# Fitting a minibinder to a Pseudonocardia TNase-like protein

A bulky tryptophan stands at one end of a target helix rich in alanine and valine. That helix and a group of strands form the binding site on a TNase-like domain-containing protein from Pseudonocardia.

Target sequence: MMASPRRRWQWSTAAAVVAALGVGASAALAGPSGSPEAAGPARAGDLVAARTVTVTSVTDGDTFDTADGQTVRVLGIDSCESSTPRGPEATAEARRLLADQVVTLVEEPGVDTDRFGRQLRYVQLPGGADYGLTVVGAPHTGVYQGNNDAGPAYLDQLRAADDGRNCG

Starting minibinder, 83 residues: DKYYLPGGIIVTLNYDEKTNTLYIEILEKISRSELDKAVERFLRNNGKLFEYFESQGYKVKSMEQAPYYEDGYAVFRIKVEFQ

Computed backbone of the complex, before any changes:
């Protein structure tokens, strides 16, 4: 059982990493930047910190836990509370999309945690689609109306997709 | 260790056994106008890299990514913590 990662980090590992990430394909990529799942935060040359991790528990439509022991609050959106008729719908959709999935959590510059210690993140689903933008159009979810720390371009996308939260 | 791949891609792999962490750095020479698409593709494919390591028998706790751009190069930095 002593197959340490260090003994396997050779040229073939480097090649596999590059292949998995699609590095070197940028000059060959001819498609528009607007692929169907490219609805995430607009980053015109901006660089972003991100973390890829497994979701271990979904609390509700905008809150979940990760395998490395963190609680994530999804930036920009607000799901219906569980006590309302559409709260369970929000939670069920979140579980369908997030439970046991490997997601990429993307930071908004200058934004880390809320006053409850939850990580405020954009959430990219396994296929590359942005979770917040995927769910914000449903009646069980809308743009967060309080102090919304999401970036202004992303907020514009959310508002355009938001069809009005109506928790019932 | 540094590896030179086709297309002018440079990969650095450094493993820290005390923290069971692999540090990956990838340099790709691209123009500033192409950076957004390269970063988007990189982030979209991080799930595939996560799955690659698990397919090789390594349990991944988390992967952290901090891409940036410097002097005509996209720099994709990835920190992979294993369990």
């Amino acid at each position: 059982m002593m197959a340490s990662p260090r003994r396997r980090w050779q040229w073939s590992t480097a090649a596999a990493v590059v292949a998995a990430l699609g590095v070197g394909a940028s000059a060959a990529l001819a498609g528009p930047s607007g692929s169907p799942e490219a609805a995430g935060p607009a980053r015109a040359g901006d660089l972003v910190a991100a973390r890829t991790v497994t979701v271990t528990s979904v609390t509700d439509g905008d809150t979940f836990d990760t395998a490395d022991g963190q609680t994530v609050r999804v930036l920009g959106i607000d799901s219906c509370e569980s006590s309302t008729p559409r709260g369970p719908e929000a939670t069920a959709e979140a579980r369908r999309l997030l439970a046991d999935q490997v997601v990429t959590l993307v930071e908004e510059p200058g934004v880390d945690t809320d006053r409850f210690g939850r990580q405020l993140r954009y959430v990219q689903l396994p296929g590359g689609a942005d979770y917040g933008l995927t769910v914000v159009g449903a009646p069980h979810t809308g743009v967060y109306q309080g102090n919304n720390d999401a970036g202004p371009a992303y907020l514009d996308q959310l508002r355009a997709a938001d069809d009005g939260r109506n928790c019932g | 260790d540094k590896y030179y791949l086709p297309g002018g891609i440079i990969v650095t792999l450094n493993y820290d056994e005390k923290t069971n962490t692999l540090y990956i750095e990838i340099l790709e020479k691209i123009s500033r106008s192409e950076l957004d698409k390269a970063v988007e593709r990189f982030l979209r494919n991080n799930g595939k890299l996560f799955e690659y390591f698990e397919s090789q028998g390594y349990k991944v706790k988390s992967m952290e990514q901090a891409p940036y751009y410097e002097d005509g190069y996209a720099v994709f930095r990835i920190k992979v913590e294993f369990q």

Every structure and outcome here is a computed prediction, with no laboratory measurement behind it. Each design mutates the reference, the best binder so far. Target residues are labelled as such; all others belong to the binder.

## Design 1

Helix residue Asn45 hydrogen-bonds to the backbone of target Leu21, and Lys48 grazes target Ala20. Is the N45W, K48L design predicted to bind more strongly?

Result: No, it appears to bind much more weakly and has no reliable pose. Losing the asparagine's hydrogen bond may contribute.

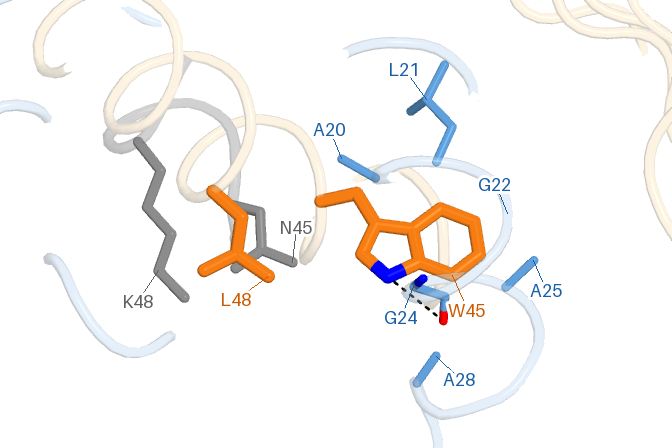
N45W and K48L near target Ala20, Leu21 and Gly22, with old side chains gray, new ones orange and target residues blue. Throughout, dashed lines are the polar contacts of just the one model drawn; the description keeps to bonds found in a majority of the models.

## Design 2

Glu17 forms a salt bridge with target Arg6, Glu28 touches target Val23 and bonds to the backbone of target Gly24, and Lys48 skims target Ala20. Imagine making E17K, E28A and K48Y. How would affinity compare?

Result: Predicted affinity is lower, and the binder's placement is uncertain. Lysine facing the target's arginine could turn attraction into repulsion.

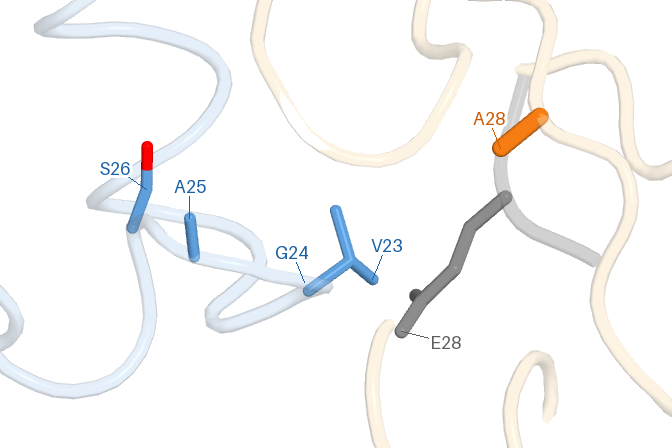
E28A beside target Val23 and Gly24.

## Design 3

Helix residue Leu49 rests against target Val17, Ala20 and Leu21, while Ala66 brushes target Val48. True or false: L49Y with A66G weakens binding.

Result: True, predicted binding is much weaker, with no dependable pose. Tyrosine may crowd the target helix, and glycine may loosen the binder's fourth strand.

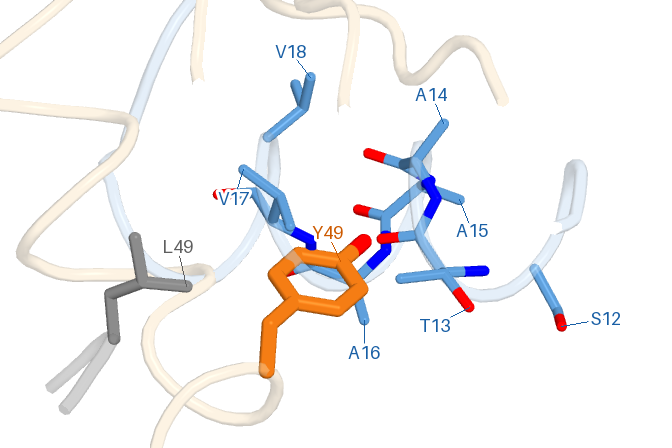
L49Y overlaid on the reference pose, near target Ala16 and Val17.

## Design 4

Glu28 meets target Val23 and Gly24, and Phe82 in the last strand touches target Trp9. Is the E28G, F82Y design predicted to bind more strongly?

Result: No, it appears weaker, and its pose is unresolved. Glycine removes a contacting side chain, while tyrosine adds a hydroxyl to a nonpolar contact; either could matter.

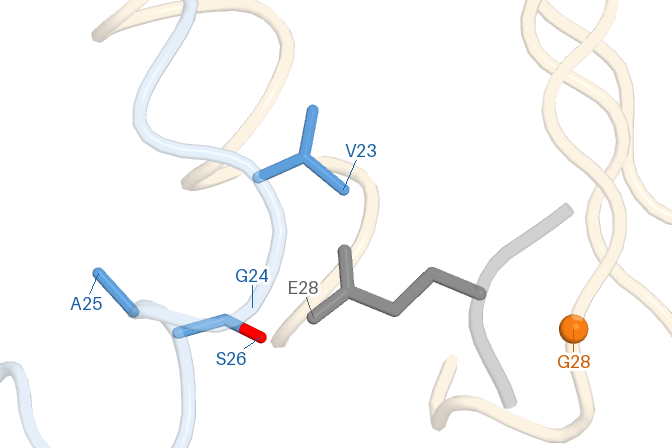
E28G overlaid on the reference pose, near target Val23 and Gly24.

## Design 5

Tyr3 bonds to the backbone of target Trp9 and touches target Gln10, Trp11 and Ala14. Arg41 bonds to the backbone of target Gly22. How would affinity compare after Y3L and R41E?

Result: Computed affinity falls, and no clear pose emerges. Neither new side chain normally donates a hydrogen bond, but their separate effects are unknown.

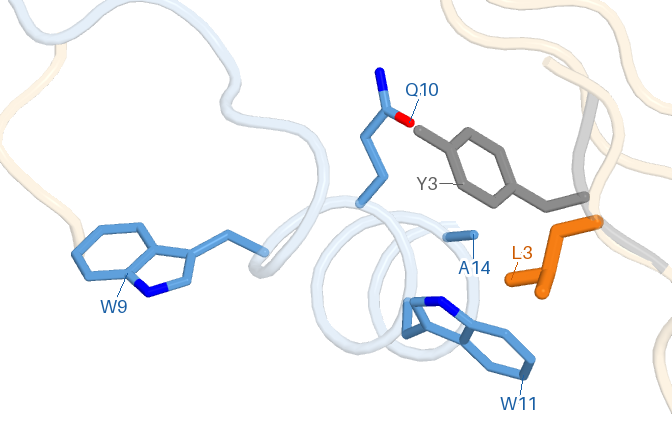
Y3L among target Trp9, Gln10, Trp11 and Ala14.

## Design 6

Loop residue Tyr58 touches target Pro5 and Trp9 and hydrogen-bonds to target Arg8. Asn20 just reaches target Pro5. True or false: N20L with Y58F weakens binding.

Result: True, modelled binding drops sharply, leaving the pose uncertain. Phenylalanine lacks the hydroxyl that probably bonds to target Arg8.

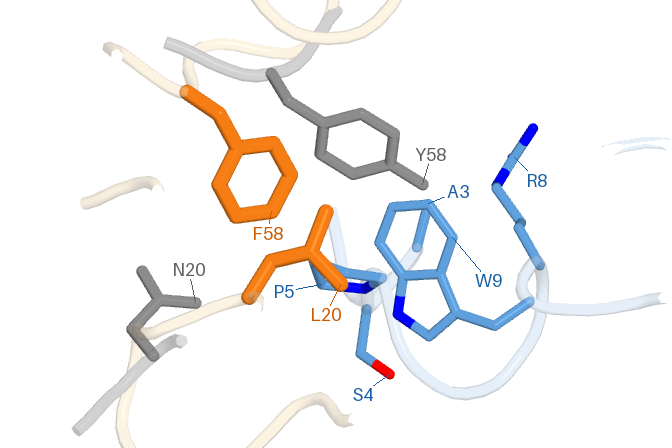
Y58F and N20L overlaid on the reference pose, near target Pro5, Arg8 and Trp9.

## Design 7

Tyr15 lies against target Pro5 and Trp9, Arg44 meets target Gly128, and Lys48 grazes target Ala20. Is the Y15F, R44E, K48H design predicted to bind more strongly?

Result: No, it appears much weaker. With no trustworthy pose, contacts cannot explain the loss.

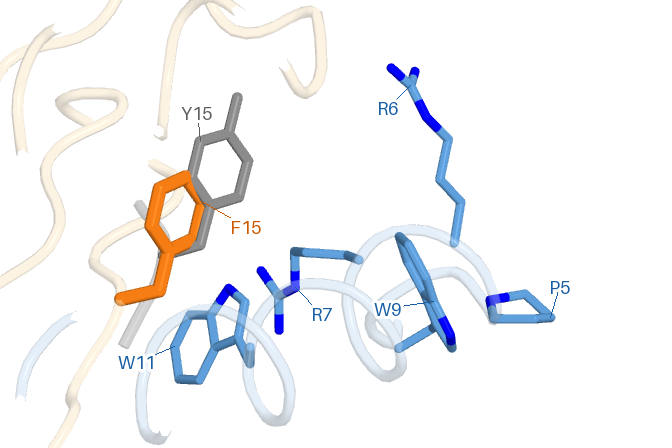
Y15F near target Pro5 and Trp9.

## Design 8

Glu28 contacts target Val23 and Gly24, Ile78 skims target Leu21, and Phe82 meets target Trp9. Imagine making E28R, I78V and F82Y. How would affinity compare?

Result: Predicted affinity is lower, without a settled pose, so the starting binder remains the reference. As in design 4, positions 28 and 82 change together, and either could be responsible.

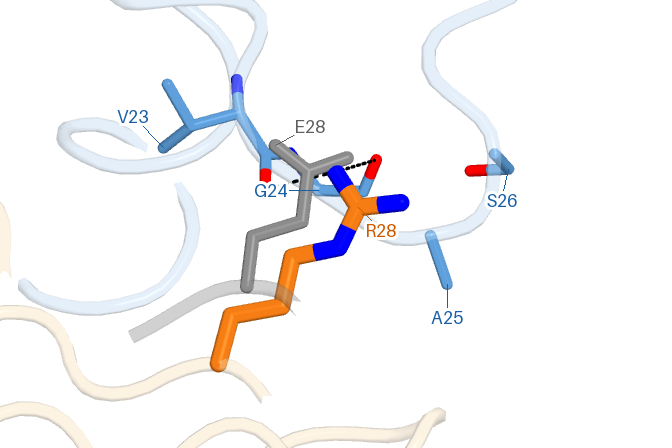
E28R beside target Val23 and Gly24.

## Design 9

Leu5 in the first strand covers target Trp11, Ala14, Ala15 and Val18. In the fourth strand, Ala66 and Pro67 lightly touch target Val48. True or false: combining L5F, A66I and P67M weakens binding.

Result: False, predicted binding is much stronger, and this becomes the reference. Phe5 covers the same residues, Ile66 meets target Ala49, and Met67 lies against target Val48, bonding backbone to backbone. Proline has no backbone NH, so replacing it plausibly extends strand pairing, though no mutation is tested alone.

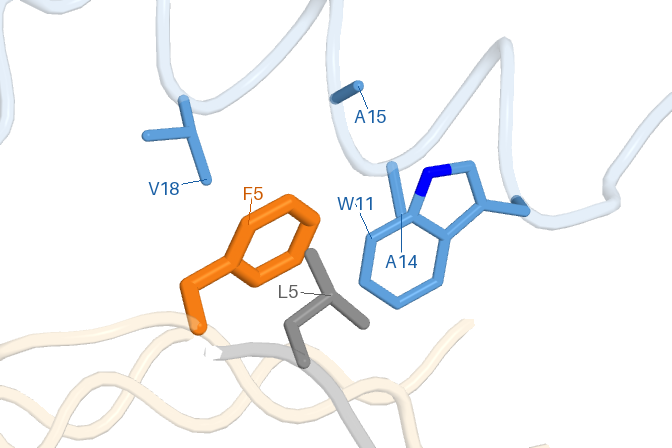
L5F against target Trp11, Ala14, Ala15 and Val18.

## Design 10

Loop residue Ser31 has no lasting target contact, while helix residue Phe50 sits on target Thr52 and Val102. Is the S31K, F50W design predicted to bind more strongly?

Result: Yes, it appears stronger, and both mutations carry forward. Trp50 keeps those contacts and adds target Val53, although Lys61 leaves target Asp68. Lys31 makes no steady contact, so the larger ring is the likelier cause.

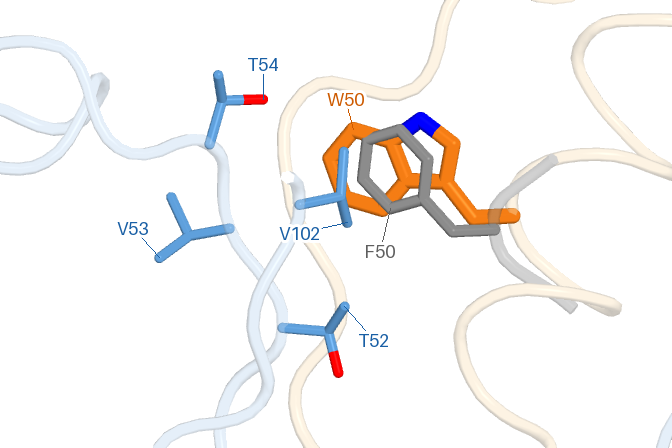
F50W near target Thr52, Val53 and Val102.

## Design 11

Asn46 grazes target Leu21, Thr52 and Thr104. Strand residue Gln65 pairs backbones with target Ala50 and hydrogen-bonds to target Thr52 and the backbone of target Arg51. How would affinity compare after N46L and Q65V?

Result: Computed affinity is much lower. Leu46 stays in light contact, and Val65 keeps the pairing but loses the other two bonds. That loss probably outweighs a new backbone bond from Leu43 to target Gln124.

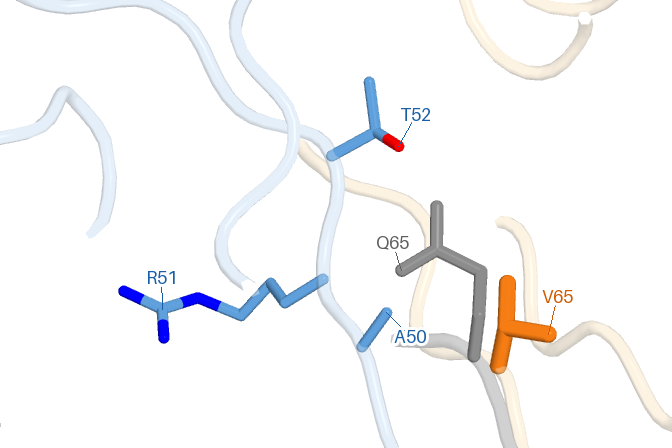
Q65V beside target Ala50, Arg51 and Thr52.

## Design 12

Gln65 bonds to target Ala50, Arg51 and Thr52, whereas Phe76 has no regular target partner. True or false: Q65V with F76R weakens binding.

Result: True, predicted binding weakens. Arg76 reaches target Val23, but Arg41 stops packing against target Gly22. Val65 again lacks two hydrogen bonds, suggesting that glutamine's amide matters.

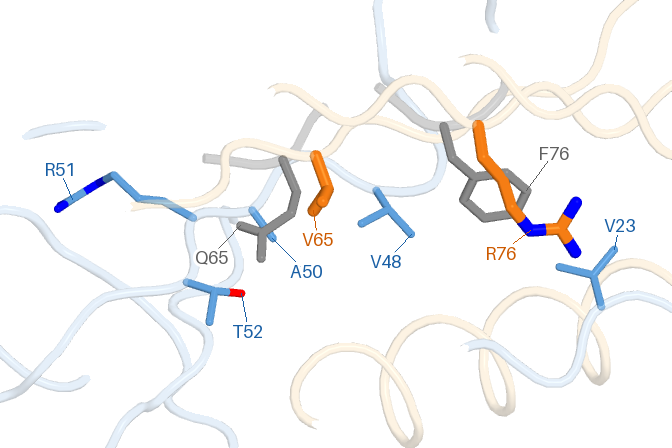
Q65V and F76R with target Val23, Ala50, Arg51 and Thr52.

## Design 13

Tyr3 touches target Gln10, Trp11 and Ala14, Leu43 touches target Val106, and Arg32 has no steady contact. Is the Y3Q, R32V, L43H design predicted to bind more strongly?

Result: No, it appears weaker. Gln3 bonds to the backbone of target Gln10, and His43 to target Gln124. Among other shifts, however, Phe42 and Leu49 lose target Leu21, and the new bonds may not repay the disturbed hydrophobic packing.

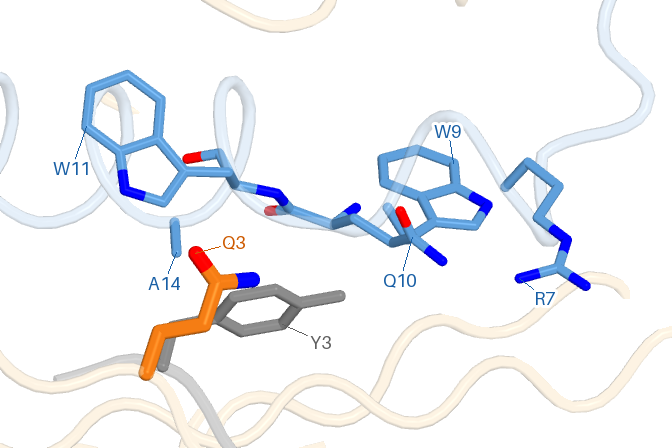
Y3Q near target Gln10, Trp11 and Ala14.

## Design 14

Trp50 spans target Thr52, Val53 and Val102, while Lys29 makes no lasting contact. Imagine making K29V and W50V. How would affinity compare?

Result: Expected affinity is lower. Val50 scarcely reaches target Thr52 and Val102, supporting the idea that this patch needs a large side chain.

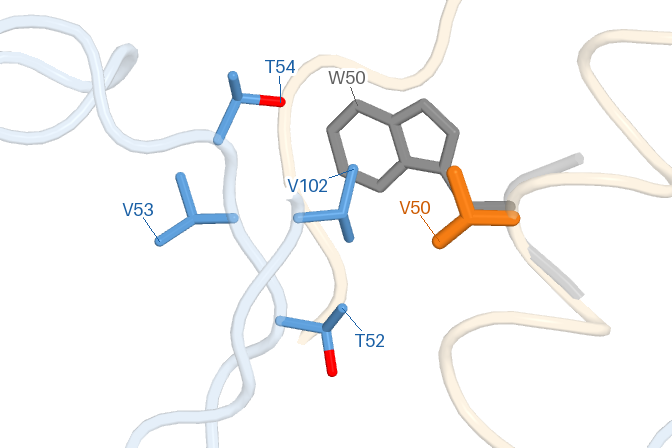
W50V near target Thr52, Val53 and Val102.

## Design 15

Glu28 rests on target Val23, and Gln65 bonds to target Ala50, Arg51 and Thr52. True or false: E28Q with Q65F weakens binding.

Result: True, modelled binding is much weaker. Gln28 keeps its contact, and Phe65 lies against target Ala50 and Thr52 but retains only the backbone-pairing bond. Bulk seems a poor substitute for the amide, even though Leu43 and Asn46 gain hydrogen bonds.

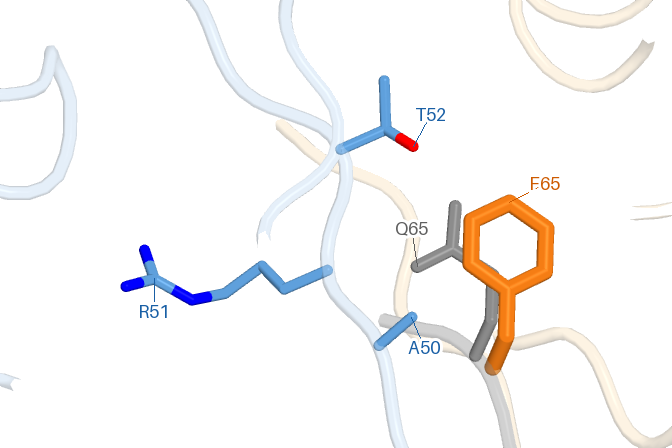
Q65F beside target Ala50, Arg51 and Thr52.

## Design 16

Phe5 covers target Trp11, Ala14, Ala15 and Val18, and Gln65 bonds to target Ala50, Arg51 and Thr52. Is the F5M, Q65N design predicted to bind more strongly?

Result: No, it appears much weaker. Met5 preserves its contacts and Asn46 and Tyr58 gain bonds, but Asn65 keeps only the backbone pairing. One carbon shorter than glutamine, it probably cannot reach the same partners.

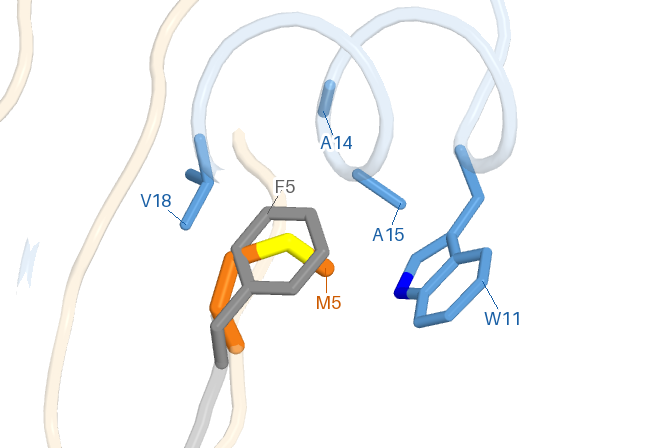
F5M against target Trp11, Ala14, Ala15 and Val18.

## Design 17

Lys29 has no steady target partner, and helix residue Asn46 brushes target Leu21, Thr52 and Thr104. How would affinity compare after K29P and N46L?

Result: Predicted affinity is higher, and both mutations join the reference. Their own contacts are unchanged and do not explain the gain, though Leu43 adds a backbone bond to target Gln124. This suggests that Q65V drives the loss in design 11.

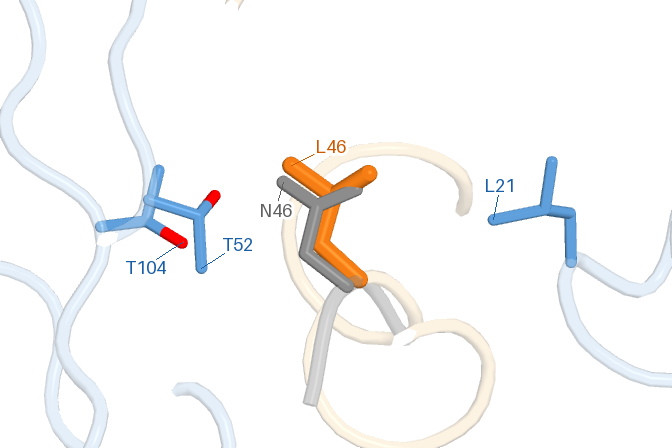
N46L among target Leu21, Thr52 and Thr104.

## Design 18

Tyr3 bonds to the backbone of target Trp9 and touches target Gln10, Trp11 and Ala14. Leu46 skims target Leu21, Thr52 and Thr104. True or false: Y3E with L46I weakens binding.

Result: False, predicted binding strengthens, and both mutations are kept. Glu3 touches only target Ala14 and Leu49 loses target Ala20, but Ile46 settles against target Thr104. Isoleucine's branching may fit better, although its effect is not isolated.

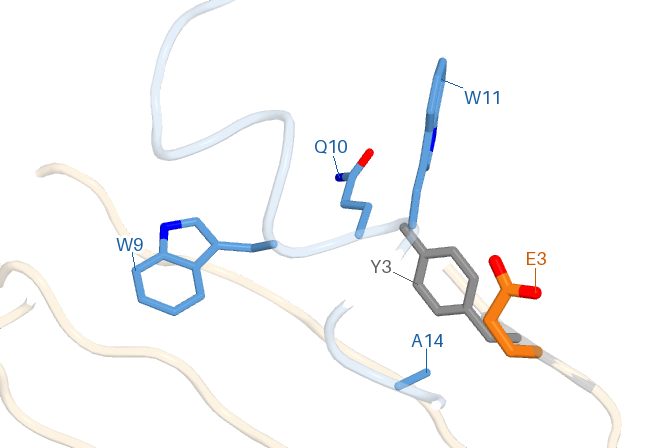
Y3E near target Trp9, Gln10, Trp11 and Ala14.

## What the target wants

Design 18 is the best overall, predicted to bind much more strongly than the start. It carries Y3E, L5F, K29P, S31K, N46I, F50W, A66I and P67M.

Final sequence: DKEYFPGGIIVTLNYDEKTNTLYIEILEPIKRSELDKAVERFLRNIGKLWEYFESQGYKVKSMEQIMYYEDGYAVFRIKVEFQ

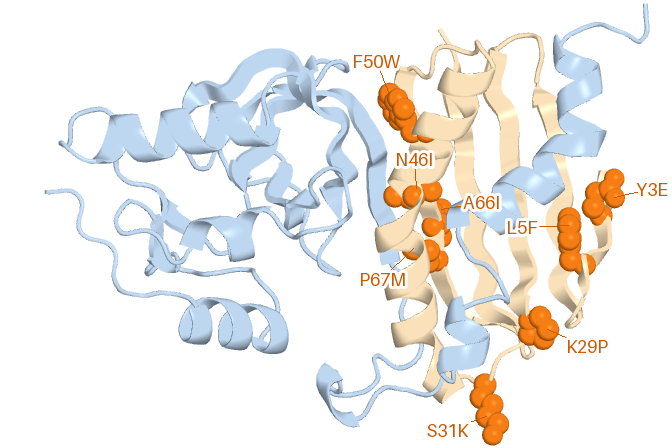
The final complex, with the target pale blue, the binder pale orange and side chains that differ from the start as orange spheres.

Along the target helix, the predictions favor hydrophobic cover from Phe5, Leu13, Phe42 and Leu49, with aromatic Tyr15, Phe53, Tyr58 and Phe82 around target Trp9. Arg41, Asn45 and Tyr58 add hydrogen bonds, while position 3 need not be aromatic.

Along the target strands, they favor backbone pairing through positions 63, 65 and 67, a long amide at Gln65, a broad ring at Trp50, and nonpolar side chains at 43, 46 and 66.

Because mutations always come in groups, advice on single positions is an inference. Within that limit, the predictions argue against replacing Gln65, shrinking Trp50, keeping proline at 67, putting bulky rings at 45 or 49, or removing the hydroxyls of Tyr15 and Tyr58.